Editing an antibody Fv against a Bacillaceae thioredoxin family protein

Target sequence: MIIKVLGDDMRQCHHLEENINAAVEQAGVAAVVERLNEEEDILKYEVKSTPAVVIDDQVVSSGKLLTVKELKDLF

Starting Fv: VH: QVQLVQSGAEVKKPGASVKVSCETSGYTFTRYFISWVRQAPGHGLEWMGWIYVFTGLTNYAQKLQGRVTMTTDTSTSTAYMELRSLRSDDTAVYYCARTSNSYLAMIYWGQGTLVTVSS VL: DIQMTQSPSSVSASVGDRVTITCRASQGVRNYLAWFQHKPGKAPKLLIYAASNLQSGVPSRFSGSGSGTDFTLTISSLQPEDFATYYCQQSYFPRFTFGQGTRLEIK

In silico complex, binder last:
Amino acid sequence: MIIKVLGDDMRQCHHLEENINAAVEQAGVAAVVERLNEEEDILKYEVKSTPAVVIDDQVVSSGKLLTVKELKDLF
Amino acid sequence: QVQLVQSGAEVKKPGASVKVSCETSGYTFTRYFISWVRQAPGHGLEWMGWIYVFTGLTNYAQKLQGRVTMTTDTSTSTAYMELRSLRSDDTAVYYCARTSNSYLAMIYWGQGTLVTVSS
Amino acid sequence: DIQMTQSPSSVSASVGDRVTITCRASQGVRNYLAWFQHKPGKAPKLLIYAASNLQSGVPSRFSGSGSGTDFTLTISSLQPEDFATYYCQQSYFPRFTFGQGTRLEIK
């Protein structure tokens, strides 16, 4: 899966990326994580709020700092 | 138009190495996985590994760990697969394939490269 | 690595028959399951991705179903050009795996 973190808030997005990396490692899934912080890239997904998580081109969360457990359930 | 063009057939002796190239065009090279898949005569498809071009992150089939290296050259949009310490059972047709961004499905394939390993 | 086990290993069928091929994963792969058709001298062709999504340009007689560990490829009315070997493949775990293949012979 290709996981994208959408947002321009460095602290929120960094924390979310740490949780995603931990969830990927614990679940043992095929994944890479990309950060998208450019307005053009964020608008492409039409999210209501940031930070947002996109898995395989589908928005799975917006406006939430997901936990490791919540992320594993989305995998 | 997405296209993957592989290097030509090779004949090798046991113990040698082979490096197969996969030149890509028609898409943004850095944002996709490239998988390598082989088929030995009389056998099924065997996944060898993938590389995520943007980061250089790789994953290899367990049985090939230590013998295979997958690399890219972004200046030429080319992926490479090197297999070392060749054995006769490495005789196969080798394919490169580009994945989709959804479910990592292998949609676009190279034409295949025959590698023959014989004494 | 997880194992992908296909059944049957081979099948003979007539044009117009309904053919079903199954694939079992040793661990759950959600819907990260693809089906490929492979003919001698050609690259493999993607038929189904995400367990049930028909790839563009693939005839509608092909369908896929299942999730988790048990998956099915169905050809609703077999055509002469469907003579091939069929593979399932998982992309959920980092080291992808193919099934051993199912050879389909047309009577």

Binder residues carry HC or LC for the heavy or light chain, and bare residue names belong to the target. Numbering is sequential along each chain. All structures and changes in binding here were predicted, not measured.

The site spanned target strands and neighbouring loops. HC F33, Y52, N101 and L104 together covered hydrophobic M1, I2 and V32, while E34 took a salt bridge from HC R31 and a hydrogen bond from HC Y52. LC Y92 and P94 lay along the G28–A30 loop, LC Y32 hydrogen-bonded to D56, and LC R30 to the F75 backbone.

Trial 1, LC R30Y + LC P94L, was modelled as a weaker binder than the starting parent. It replaced the arginine bonded to F75 and the proline resting on G28–A30. The variant could not be placed reliably, so the contacts left the cause open.

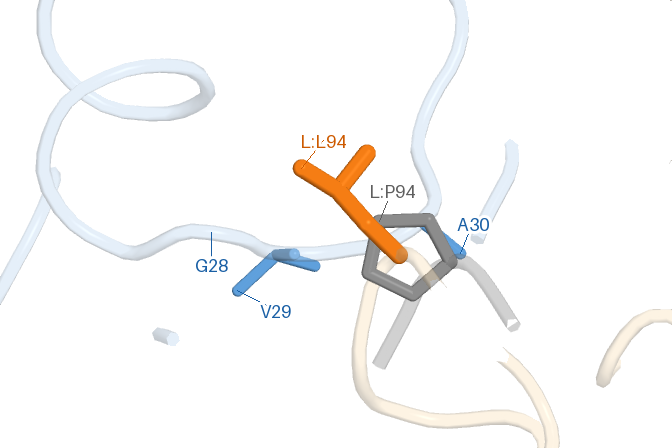
LC P94L, old side chain gray and new orange, with target G28, V29 and A30 in blue. Throughout, dashed lines are the polar contacts of just the one model drawn; some don't hold up in repeat predictions, and the text doesn't count them.

In trial 2, predicted binding strength for HC Y52F + LC R30H was lower than for the parent. Phenylalanine lacks the hydroxyl for bonding to E34, and histidine has less reach toward F75. Either could have mattered, but no dependable pose emerged.

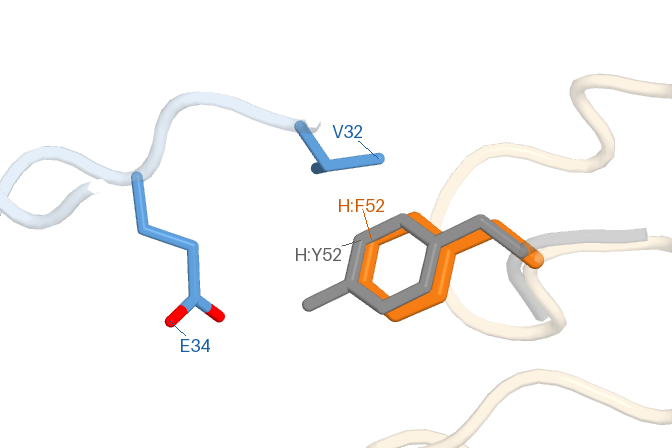
HC Y52F beside target V32 and E34.

Swapped into the parent in trial 3, HC N101R + LC P94I boosted predicted binding and was kept. Where the asparagine had touched I2, arginine formed a salt bridge with E34 despite the nearby positive K4, and HC R31 lost its own bridge. The isoleucine gave up A30 but made a backbone hydrogen bond with G28, plausibly using the amide hydrogen that proline lacks. HC S102 also gained contact with D56, and LC F96 with A30.

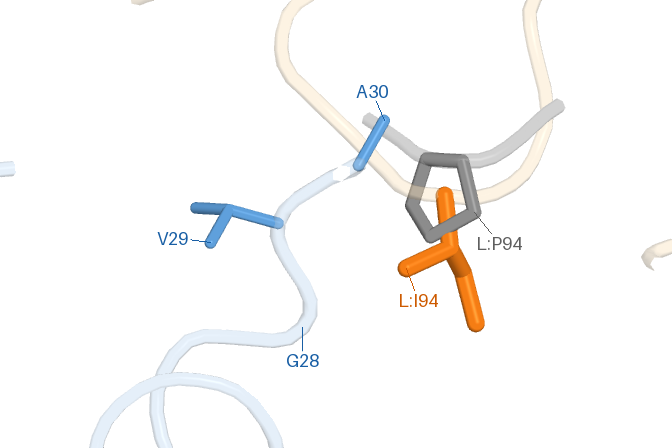
LC P94I against target G28, V29 and A30.

With this new parent as baseline, trial 4's HC R101K + LC R30W lowered computed affinity. The tryptophan kept the F75 backbone bond and added packing, but the lysine only grazed I2 and D56. Losing the E34 salt bridge was the likelier cost.

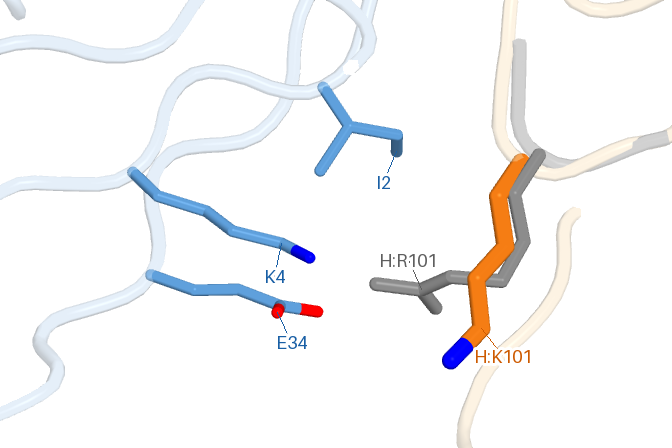
HC R101K with target I2, K4 and E34.

With LC R30E + LC I94Y in trial 5, the Fv was expected to bind far worse. No trustworthy pose resulted, though glutamate cannot donate a hydrogen bond as arginine can, and tyrosine may have crowded the G28 loop.

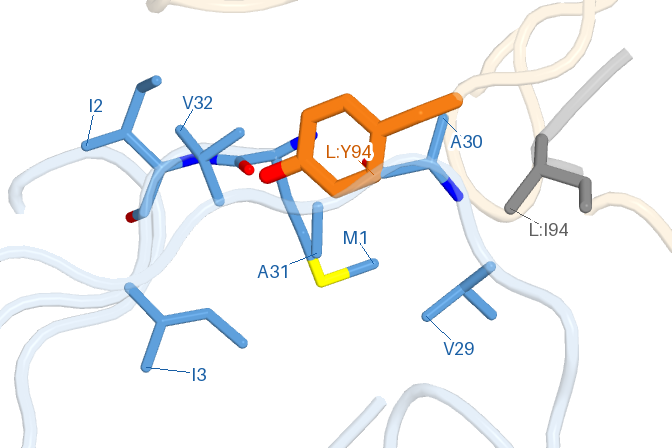
LC I94Y laid onto the parent's pose, near target M1–I3 and V29–V32.

Carrying HC W50L + LC F93N, the trial 6 variant was predicted to fall far short of the parent. Both aromatics had only brushed the target, the tryptophan at A30 and the phenylalanine along A27–A30. Such light contacts did not explain the loss, and the variant's placement was uncertain.

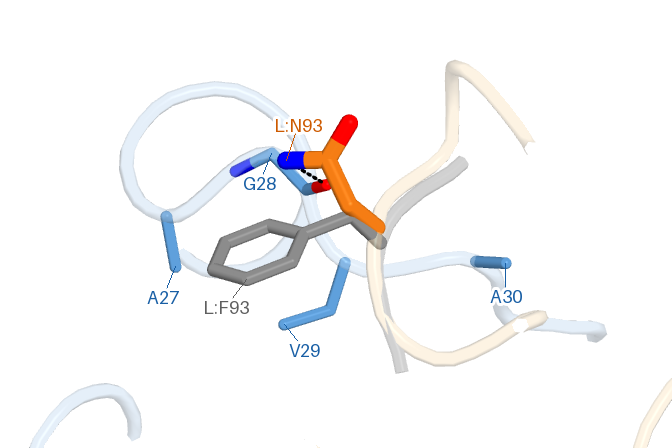
LC F93N beside target A27–A30.

Trial 7, HC S102L + LC Y32D, was modelled as a much weaker binder, without a settled pose. The serine had touched D56, while the tyrosine had bonded to it and leaned on M1. Aspartate probably sacrificed that packing and brought a repelling charge toward D56.

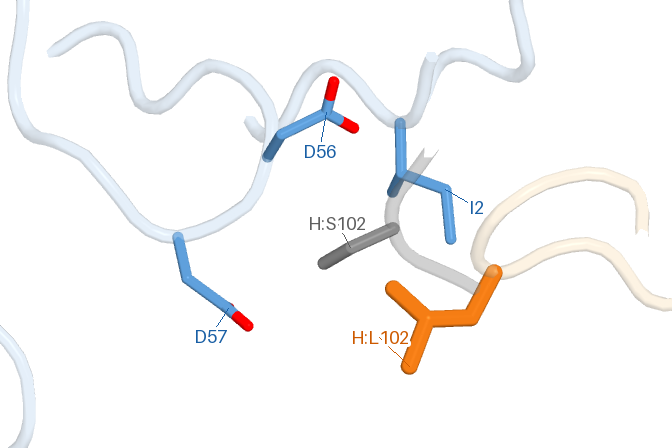
HC S102L with target I2, D56 and D57.

In trial 8, computed binding strength for LC Y32I + LC Y92F was far below the parent's. The phenylalanine preserved the packing on M1, V29 and F75 and the backbone bond with A30. The isoleucine lost both M1 and D56, again casting suspicion on the removal of LC Y32.

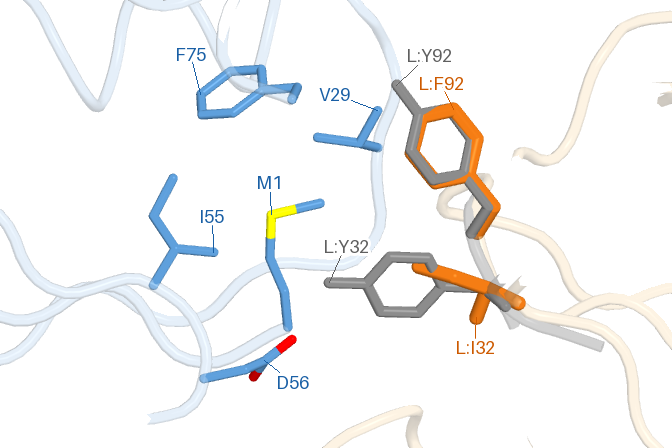
LC Y32I + LC Y92F among target M1, V29, I55, D56 and F75.

Introduced in trial 9, LC F93L + LC I94L severely impaired predicted binding. These mild-looking edits both faced the G28 loop and may have disturbed the backbone pairing there, but the model was too uncertain to show it.

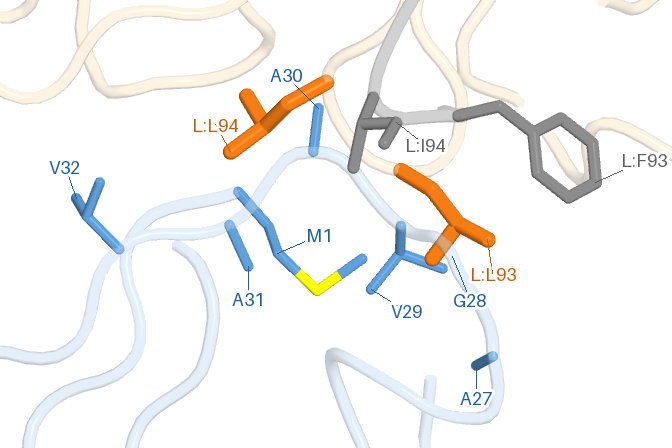
LC F93L + LC I94L laid onto the parent's pose, near target M1 and A27–V32.

Against the same parent, trial 10's HC L104F + LC S91T raised predicted affinity and was carried forward. Phenylalanine sat on A30 as leucine had, and threonine, like serine, only skimmed it. HC Y52 lost its E34 bond and HC S102 its D56 contact, while HC R101 no longer sat close to K4. Better filling around A30 or eased repulsion might have helped, but the contacts gave no clear answer.

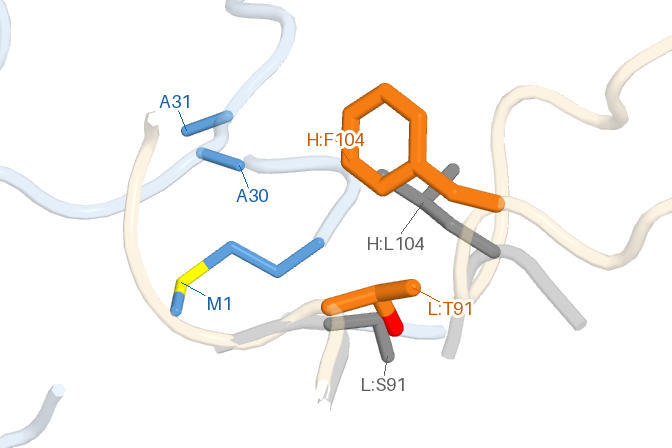
HC L104F + LC S91T with target M1, A30 and A31.

With HC Y52T + HC F104E in trial 11, the Fv was expected to bind far worse. The tyrosine had only just reached V32, whereas the phenylalanine had covered A30. Burying a charge against alanine was a plausible penalty, though there was no reliable pose to check.

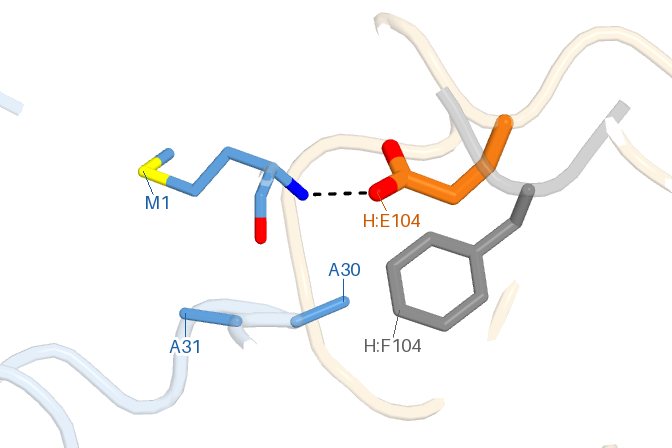
HC F104E near target M1, A30 and A31.

In trial 12, HC S102Y + LC I94A was predicted to outbind the parent, and replaced it. Tyrosine kept serine's contact with I2, perhaps covering it better. Alanine shed the packing on G28 but kept the backbone bond, suggesting that a large side chain was unnecessary there.

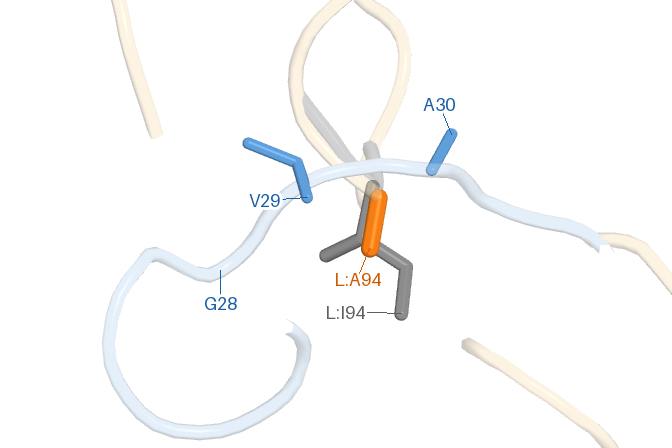
LC I94A beside target G28, V29 and A30.

Trial 13, HC S100G + LC Y92H, was modelled as about the same in binding, so the parent stayed. Neither serine nor glycine held a steady contact. Histidine lost the packing on M1 and V29 but retained the A30 backbone bond, hinting that the main chain mattered more.

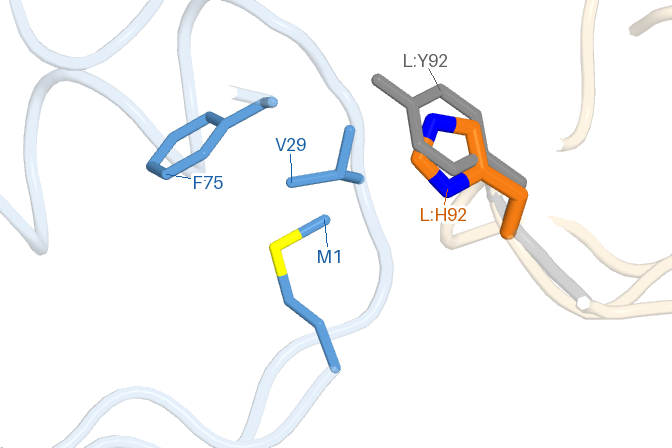
LC Y92H with target M1, V29 and F75.

In trial 14, predicted binding strength for HC F33I + HC T55N was higher, making it the parent. Isoleucine touched V32 less than phenylalanine had, and HC position 55 made no lasting contact before or after. The benefit may have been indirect: HC W50 now rested on V32, and HC Y102 bonded to K4 and touched D56.

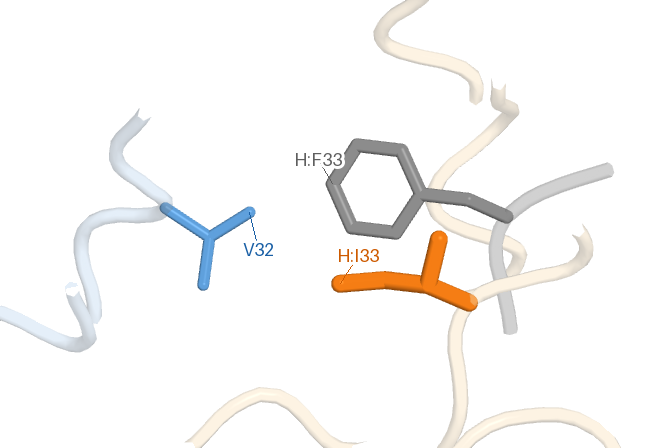
HC F33I next to target V32.

Swapped in for trial 15, HC R101K + LC F96V left predicted binding about unchanged and was not kept. Unlike in trial 4, lysine held the E34 salt bridge, along with the packing on I2 and V32, and it added a backbone bond with I2. Valine lost the A30 contact, so a gain and a loss may have cancelled.

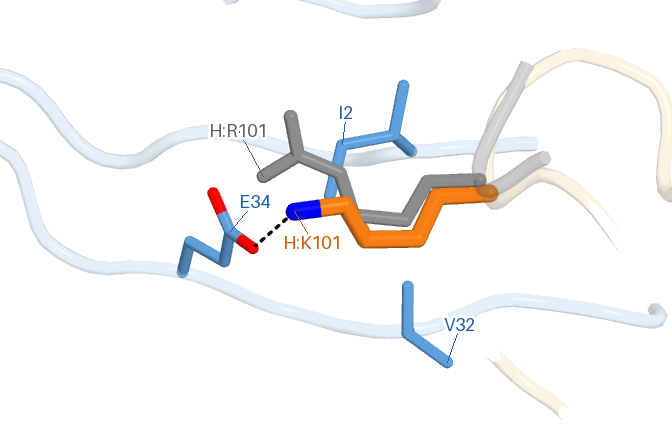
HC R101K with target I2, V32 and E34.

Relative to the parent, trial 16's HC F104R + LC T91Y sharply lowered computed affinity. Arginine abandoned the packing on A30 and A31, while tyrosine merely brushed A30, as threonine had. HC R101 also lost V32, and HC Y102 lost K4 and D56. Charge again looked ill-suited to this nonpolar patch, though the tyrosine's bulk could have contributed.

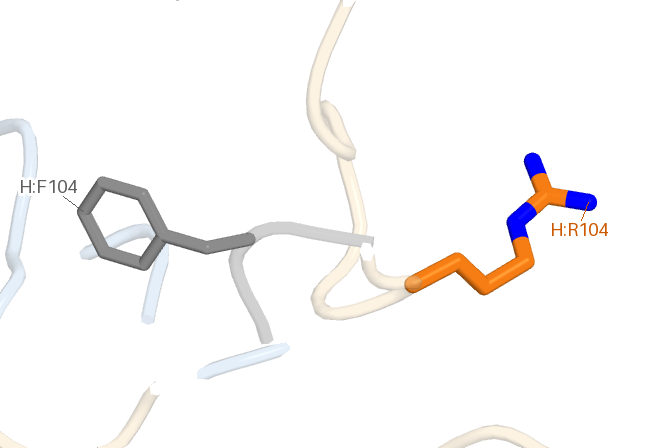
HC F104R with the parent laid onto the new pose, and no target residue near enough to draw.

The best design was the trial 14 variant, predicted to bind far better than the start and with a confidently modelled interface. It carried HC F33I + T55N + N101R + S102Y + L104F and LC S91T + P94A.

Final Fv: VH: QVQLVQSGAEVKKPGASVKVSCETSGYTFTRYIISWVRQAPGHGLEWMGWIYVFNGLTNYAQKLQGRVTMTTDTSTSTAYMELRSLRSDDTAVYYCARTSRYYFAMIYWGQGTLVTVSS VL: DIQMTQSPSSVSASVGDRVTITCRASQGVRNYLAWFQHKPGKAPKLLIYAASNLQSGVPSRFSGSGSGTDFTLTISSLQPEDFATYYCQQTYFARFTFGQGTRLEIK

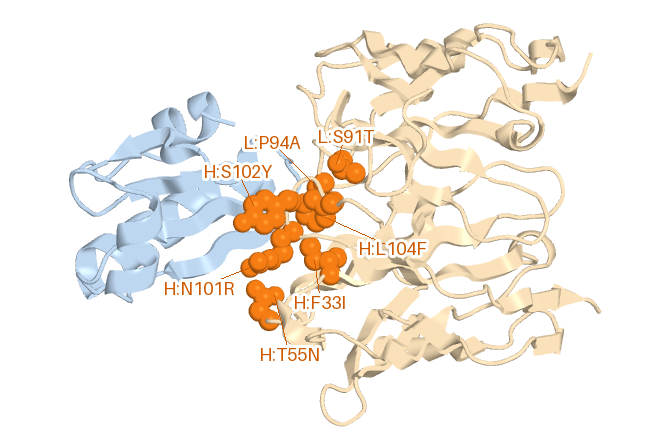
The final complex, target pale blue and binder pale orange, with side chains that differ from the start as orange spheres.

Because every edit came paired, preferences at single positions remain inferences. The predictions favored a positive side chain at HC 101 that reached E34, and tyrosines at HC 102 (over I2, bonding to K4 and D57) and LC 32 (over M1, bonding to D56). They favored aromatic cover for the nonpolar A30–V32 stretch, supplied by HC W50, Y52 and F104. LC 92 and 94 paired backbone to backbone with A30 and G28, alanine sufficing at the latter, while LC R30 held the F75 backbone. The changes to avoid, as far as these predictions went, were a charge at HC 104, leucine or tyrosine at LC 94, and replacement of LC R30, Y32 or F93.